Mutations in a nanobody designed against the bacterial RNA-binding protein KhpA

The starting design was a nanobody (VHH) that lay along a strand of KhpA, holding it with the CDR2 and CDR3 loops. All structures and binding effects described here were computed, and none was measured. Numbering is sequential along each chain and follows no antibody scheme.

Target sequence: MQDILSYVIKNIVTTPADVKIEEVIDETGTTTYLVTVNPSDVGRIIGKEGKVIKAIRTIMRVIAIQKGVHVRVSVVSESEDNQNSTPVEEQVAVETEDSLNVEV

Starting nanobody sequence: QVQLVESGGGLVQAGDSLRLSCAASGRTSGNGNWGWFRQALGKEREFVAVILRISGYGYYTDSVKGRFTISRDNAKNTVYLQMNSLKPEDTAVYYCARNDSGGKVVRLDKANFRYWGQGTQVTVSS

In silico complex, binder last:
């Protein structure tokens, strides 16, 4: 899953070398992928009206359901004040369990 | 070996702030992730926050998001937990913890943290 996410992100951004992905597994086994990109690339990852990040999350959710795991994808920017580094799309990160939406 | 020492706990009123510190002594590799856990009376020790080694991003349990901030000072081998807008439900013993992992995967289960401090009591009265 991380390899697929990394490959997609690196092919969307203008600065692939700045792409970092960290994986956090909580006590329930839910995996969160934290994606850091160059600040100038955040808009490319989100896309107009969030369409790009939503498409990425949809693909990852289908894979997660197939594997019987829960996943979230969050984007972190390095350009802002780090004390305000909440994931840009936290609302989308909570959709990992909904099996009804993975019938794509 | 790494030894962790917490400080900054105490008794405060609801709505107050506290800053916890955790200083490491001994040899640190720089490859570990720093975390804070807490244990309320009669409850299991639970995850509060971790600062990720690579990005420096703070990852938090839902009940403290927007109120707590984890940060680190690598020159002092110290991690901090800034606790704002404290509530009585935040009352617990707070533990600093560290794993010694070099990988990019961080498991938040307490069994994956090798080093622990002694704990510092935080009490929030209404």
């Amino acid at each position: 899953m991380q390899d697929i996410l990394s490959y997609v992100i690196k092919n969307i951004v203008t600065t692939p070398a700045d792409v970092k992905i960290e994986e956090v597994i909580d006590e329930t086994g839910t995996t969160t992928y934290l994606v850091t990109v160059n600040p100038s690339d955040v808009g490319r990852i989100i896309g107009k009206e969030g369409k790009v990040i939503k498409a990425i999350r949809t693909i990852m959710r289908v894979i997660a359901i197939q594997k019987g795991v829960h996943v979230r994808v969050s984007v972190v920017s390095e350009s802002e004040d780090n004390q305000n580094s909440t994931p840009v799309e936290e609302q989308v990160a909570v959709e990992t369990e909904d099996s009804l939406n993975v019938e794509v | 070996q790494v030894q962790l020492v917490e400080s900054g706990g105490g008794l405060v009123q609801a709505g107050d702030s506290l800053r916890l510190s955790c200083a490491a002594s001994g040899r640190t590799s720089g490859n570990g992730n720093w975390g804070w856990f807490r244990q309320a009376l009669g409850k299991e020790r639970e995850f509060v926050a971790v600062i990720l080694r690579i990005s420096g991003y703070g990852y938090y349990t839902d009940s403290v998001k927007g109120r707590f901030t984890i940060s680190r000072d690598n020159a002092k081998n110290t991690v901090y937990l800034q606790m704002n807008s404290l509530k009585p439900e935040d009352t617990a013993v707070y533990y600093c913890a560290r794993n010694d992992s070099g990988g990019k995967v961080v498991r938040l289960d307490k069994a994956n943290f090798r080093y622990w401090g002694q704990g510092t009591q935080v009490t929030v009265s209404s």

In CDR3, Lys104, Val106 and Leu108 formed backbone hydrogen bonds with the backbone of target Glu23 and Ile25, much as neighboring strands do in a sheet. In CDR2, Ile54 and Ser55 hydrogen-bonded to target Glu22, while Leu52, Tyr57 and Tyr59 covered a largely nonpolar patch that included target Val24, Leu34 and Val76. Each nanobody variant was compared with its parent, the best design up to that point.

The mutation p.Leu52Gly lowered computed binding. Leu52 had rested against target Glu22, Val24 and Leu34, and without it the nanobody could not be placed reliably. Glycine has no side chain, so it probably left this greasy surface uncovered.

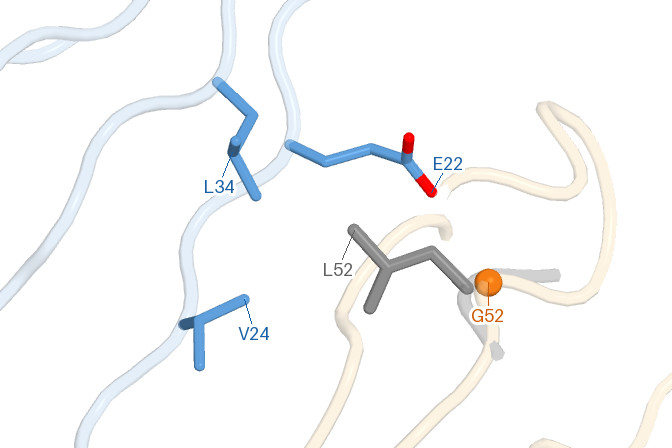
The p.Leu52Gly site on the parent's pose, with the old residue gray, the new one orange and target Glu22, Val24 and Leu34 blue. The close-ups each come from a single predicted structure, whose polar contacts are dashed; the text counts only contacts that most of the models share.

Combining p.Ser55Asn, p.Tyr57Ser, p.Val105Met and p.Lys110Tyr gave a predicted loss. Ser55 had bonded to target Glu22, and Tyr57 had covered target Leu34 and Val76, a surface that small, polar serine may suit poorly. The variant's placement was uncertain, and no single mutation could be blamed.

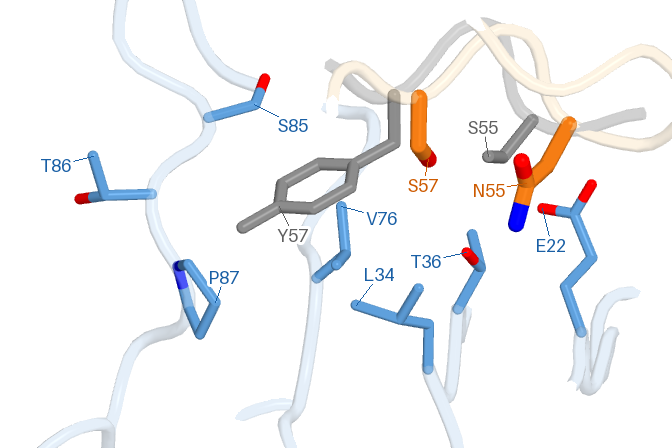
Mutations p.Ser55Asn and p.Tyr57Ser on the parent's pose, near target Glu22, Leu34 and Val76.

With p.Leu52Ala, p.Ser55Pro, p.Tyr57Phe and p.Asp109Leu, computed binding went down. No dependable binding mode emerged. Alanine shortened the side chain facing target Val24 and Leu34, and proline lacks both the hydroxyl and the backbone NH that serine can offer target Glu22; either might have contributed.

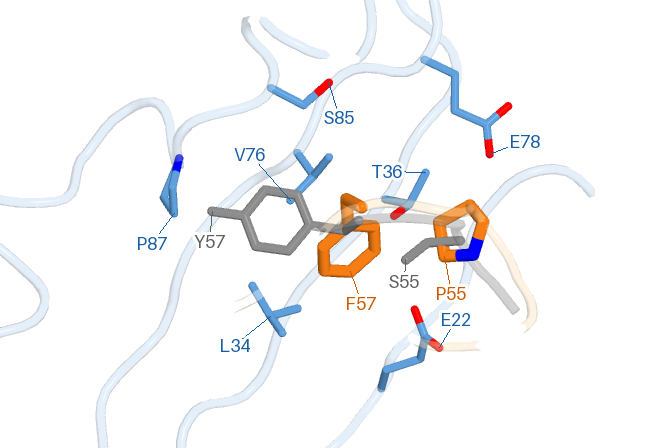
Mutations p.Tyr57Phe and p.Ser55Pro on the parent's pose, near target Glu22, Leu34 and Val76.

A variant carrying p.Leu52Arg, p.Lys104Gly and p.Arg107Met showed a predicted loss. Its contacts could not be assigned with confidence. Arginine may have brought a charge onto the nonpolar patch, while glycine may have loosened the backbone that paired with target Glu23.

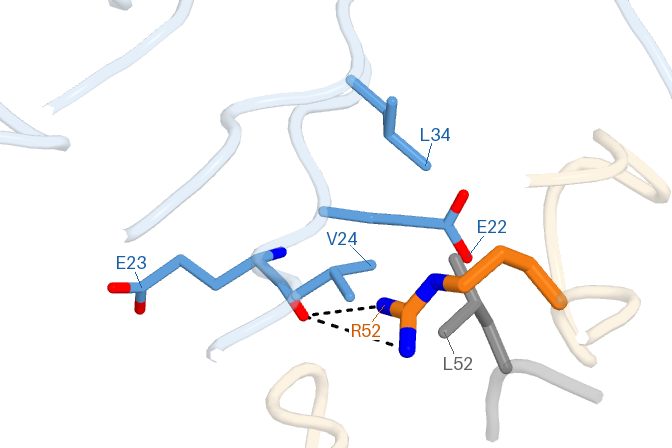
The p.Leu52Arg site beside target Glu22, Glu23, Val24 and Leu34.

Together, p.Lys104Leu, p.Val105Thr and p.Asp109Asn raised computed binding. In a shifted pose, Leu104 kept the backbone bond to target Glu23 and added contact with Glu22. Thr105, shaped like valine but bearing a hydroxyl, gained a hydrogen bond to target Glu23. Asn109 removed a negative charge that had sat near target Glu27. Any of these could have helped, and all were carried forward.

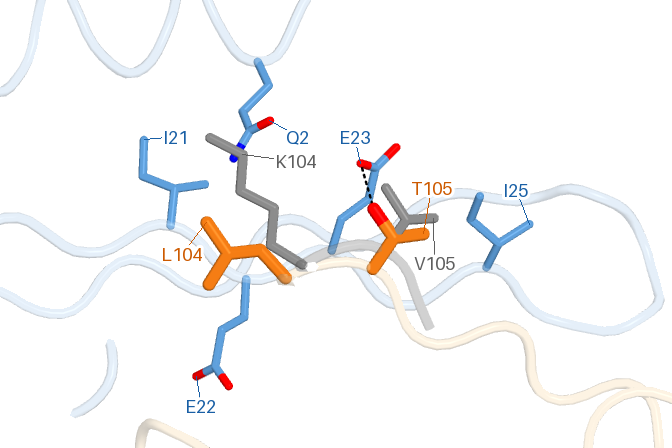
Mutations p.Lys104Leu and p.Val105Thr beside target Ile21, Glu22, Glu23 and Ile25.

The set p.Tyr57Val, p.Tyr59Leu and p.Val106Leu produced a predicted gain and defined the next parent. Val57 still reached target Leu34 and Val76, Leu59 kept Val24 but gave up Thr32, and Leu106 preserved the backbone pairing. Smaller aliphatic side chains may have let CDR2 settle differently. As the pose moved, Ser55 met target Val76 and Asn109 met Glu27, while Thr105 left Ile25.

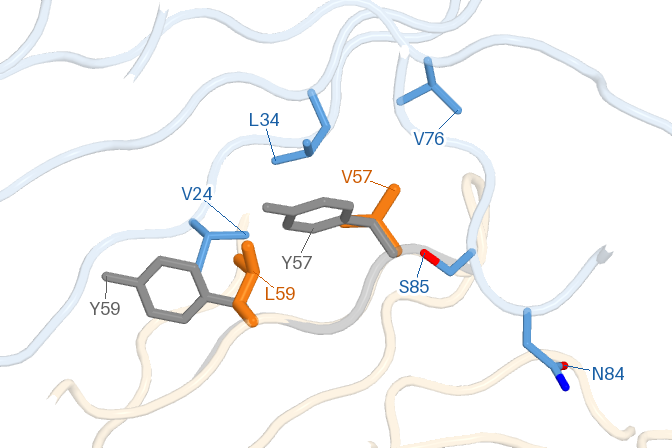
Mutations p.Tyr57Val and p.Tyr59Leu, with the parent laid onto the new pose, near target Val24, Leu34 and Val76.

Introducing p.Ile51Asn, p.Leu52Trp, p.Ile54His and p.Thr105His sent computed binding sharply down. Ile51 had made no lasting target contact, but the other residues had engaged target Lys20, Glu22, Glu23, Val24 and Leu34 between them. Bulky rings may have crowded this surface, although the model was too uncertain to show it.

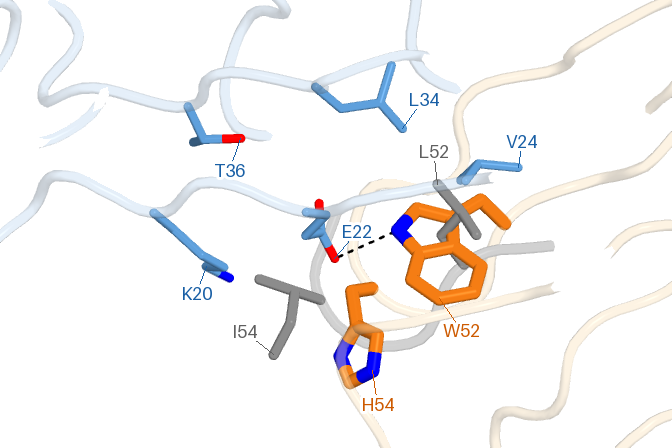
Mutations p.Leu52Trp and p.Ile54His beside target Lys20, Glu22, Val24 and Leu34.

For p.Leu106Phe, p.Arg107Phe and p.Leu108Val, the result was a large predicted loss. This stretch had run along target Glu23 to Asp26 and supplied much of the backbone pairing. The new side chains may have disturbed that fit, but no trustworthy arrangement was obtained.

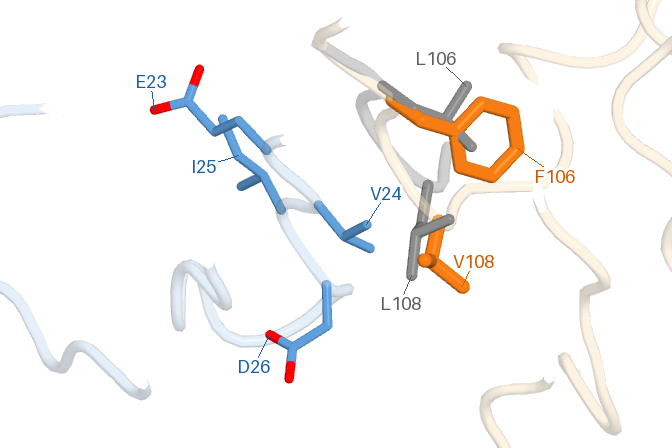
Mutations p.Leu108Val and p.Leu106Phe beside target Glu23, Val24, Ile25 and Asp26.

Computed binding fell steeply with p.Ile54Glu, p.Gly58Leu and p.Thr105Ser, and the complex became poorly defined. Ile54 had lain against target Lys20 and Glu22, so glutamate there risked repulsion from the latter. Serine lacked the methyl group of Thr105, and Gly58 had only grazed target Asn84 and Ser85. Their separate effects were unresolved.

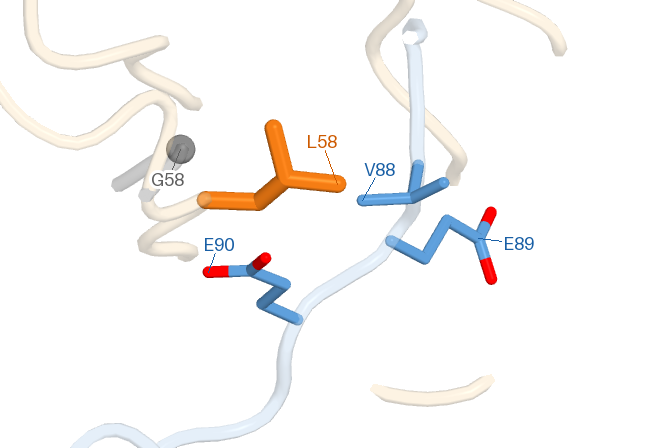
The p.Gly58Leu site near target Val88, Glu89 and Glu90.

The mutations p.Ile54Phe, p.Ser55Gly, p.Val57Ile and p.Arg107Met led to a large predicted loss. Glycine removed the hydroxyl that had bonded to target Glu22, and the side chains at 54 and 57 both grew. Methionine replaced an arginine that had leaned on target Ile25. With no reliable structure, the cause remained open.

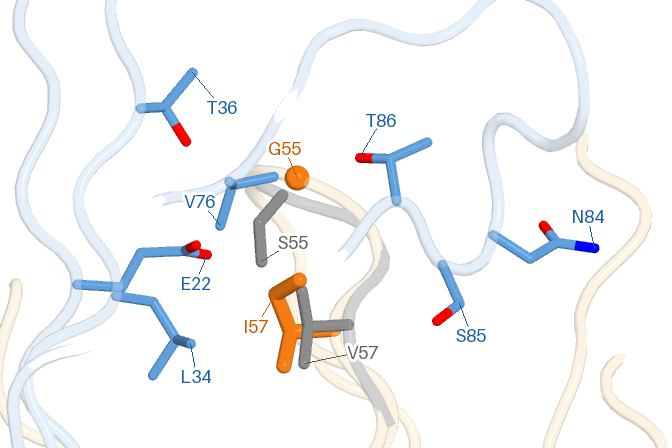
Mutations p.Val57Ile and p.Ser55Gly on the parent's pose, near target Glu22, Leu34 and Val76.

On its own, p.Arg53Lys raised computed binding, and it was retained. Both residues are positively charged, and both merely brushed target Glu22, so the local contacts did not explain the result. The pose shifted, however, bringing Leu104 against target Ile21, which suggested an indirect effect.

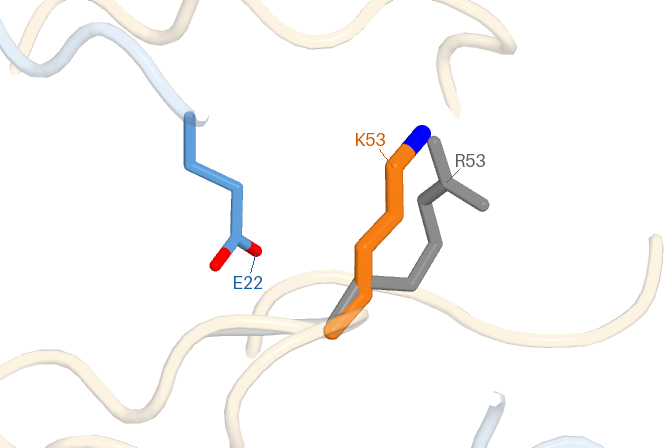
The p.Arg53Lys site, with the parent laid onto the new pose, beside target Glu22.

A variant with p.Asn31Thr, p.Ser55Phe and p.Arg107Leu had much lower computed binding and no settled position on the target. Asn31, in CDR1, had made no persistent contact. Phenylalanine could not replace the side-chain bond from Ser55 to target Glu22, and leucine removed a positive charge near an acidic strand; both were plausible costs.

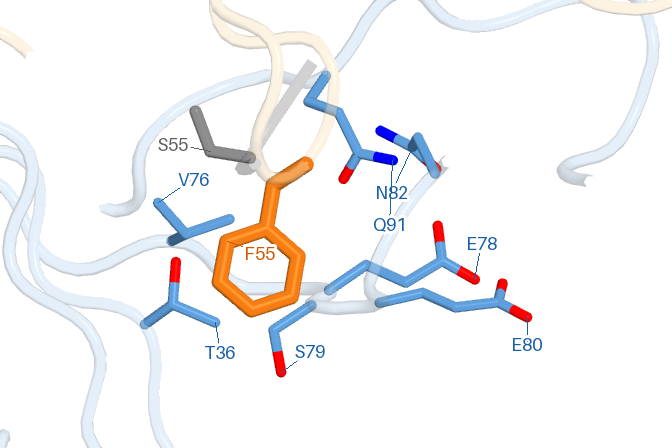
The p.Ser55Phe site on the parent's pose, near target Thr36, Val76 and Glu78.

Pairing p.Leu52His with p.Lys110Asn caused a large predicted loss. Lys110 had only skimmed target Glu27, whereas Leu52 had covered target Glu22, Val24 and Leu34. The variant could not be positioned with confidence, but a polar ring on the nonpolar patch seemed the likelier cause.

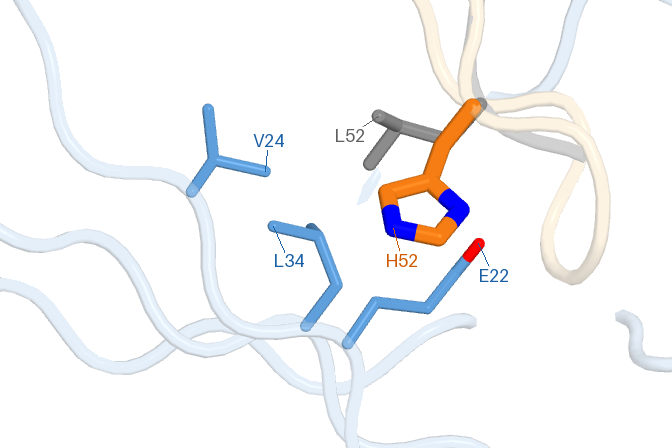
The p.Leu52His site on the parent's pose, beside target Glu22, Val24 and Leu34.

With p.Ile54Val and p.Asn112Gly, computed binding went up, and this variant became the parent. Val54 kept the contacts with target Lys20 and Glu22, including its backbone hydrogen bond, and added Thr36, perhaps because the shorter side chain seated better. In the adjusted pose, Leu104 reached target Lys20 and Asn109 left Glu27. Position 112 made no stable contact before or after, though it may have affected loop shape.

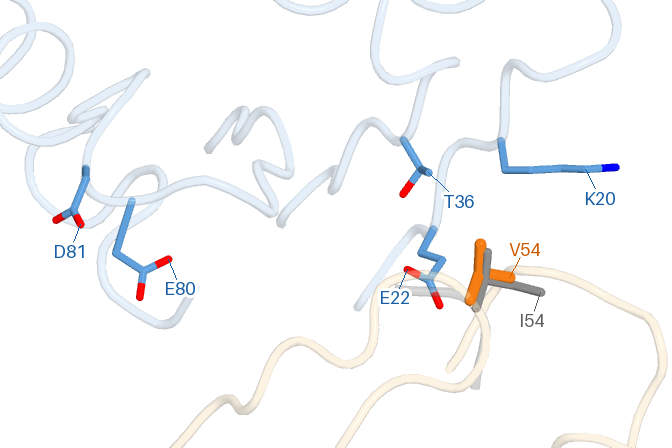
The p.Ile54Val site beside target Lys20, Glu22 and Thr36.

The combination of p.Leu52Gly and p.Thr105Leu yielded a large predicted loss. Gly52 lost target Val24 and Leu34 and scarcely reached Glu22. Leu105 touched target Glu23 and Ile25 but could not form the threonine's hydrogen bond, and Leu104 slipped off target Lys20. The outcome agreed with the earlier test of p.Leu52Gly alone.

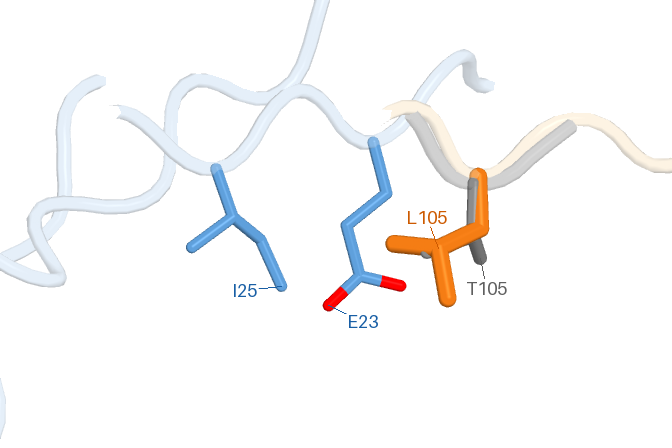
The p.Thr105Leu site, with the parent laid onto the new pose, beside target Glu23 and Ile25.

Adding p.Ser55Lys and p.Gly58Arg lowered computed binding considerably. Lys55 formed a salt bridge with target Asp81 and touched Thr36, Val76 and Glu80, but the serine's bonds to Glu22 disappeared. Arg58 found no steady partner. As the pose changed, Thr105 regained target Ile25, while Leu52 lost Glu22, Val24 and Leu34. The new salt bridge apparently could not compensate for the lost CDR2 contacts.

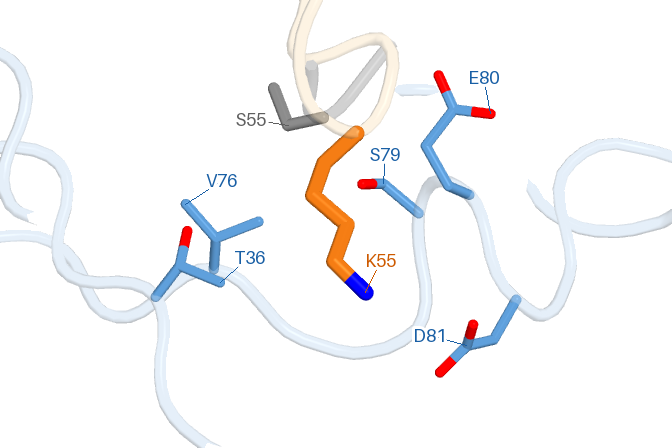
The p.Ser55Lys site, with the parent laid onto the new pose, near target Thr36, Val76, Glu80 and Asp81.

The mutations p.Gly56Phe, p.Gly102Pro, p.Asn109Thr and p.Arg114Asp brought a predicted gain and were kept. Thr109 lightly touched target Glu27, and the other positions had no sustained target contact before or after. The pose shifted, and replacing glycines may have stiffened the loops, but the contacts themselves did not account for the gain.

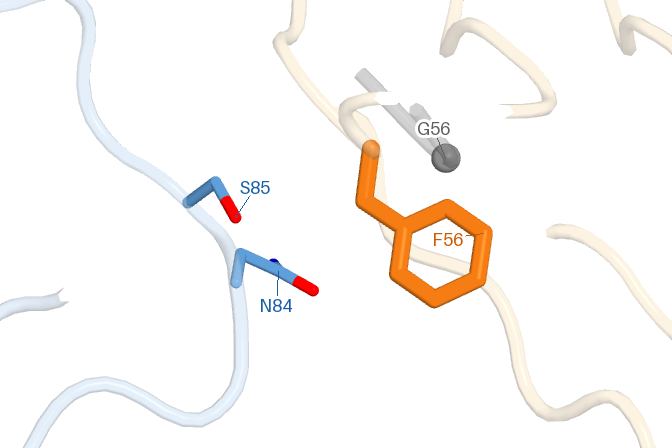
The p.Gly56Phe site near target Asn84 and Ser85.

This variant was the best overall, with a confidently modeled interface and computed binding far above that of the starting design. It retained the CDR3 backbone pairing, and Lys53 now joined Val54 and Ser55 in hydrogen-bonding to target Glu22.

Final nanobody sequence: QVQLVESGGGLVQAGDSLRLSCAASGRTSGNGNWGWFRQALGKEREFVAVILKVSFVGLYTDSVKGRFTISRDNAKNTVYLQMNSLKPEDTAVYYCARNDSPGLTLRLTKAGFDYWGQGTQVTVSS

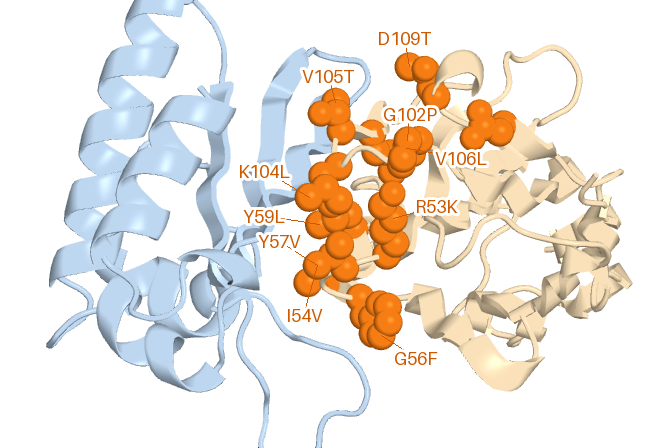
The final complex, with KhpA pale blue, the nanobody pale orange and side chains that differ from the start shown as orange spheres.

The predictions favored a binder that paired its backbone with target Glu23 and Ile25 through positions 104, 106 and 108, each a leucine in the final design. Between them, the preferred residues were threonine at 105, bonding to target Glu23, and arginine at 107, lying against Ile25. In CDR2, they favored leucine at 52 over target Val24 and Leu34, compact aliphatic residues at 54, 57 and 59, lysine over arginine at 53, and serine at 55 to bond with target Glu22. A neutral polar residue at 109 appeared to suit the neighborhood of target Glu27.

The predictions argued against smaller, aromatic or charged residues at binder position 52, rings or an acid at 54, replacing Ser55 or Arg107, and trading the hold on target Glu22 for a peripheral salt bridge. Only p.Leu52Gly and p.Arg53Lys were tested alone, so the other preferences were inferred from mutations made in combination.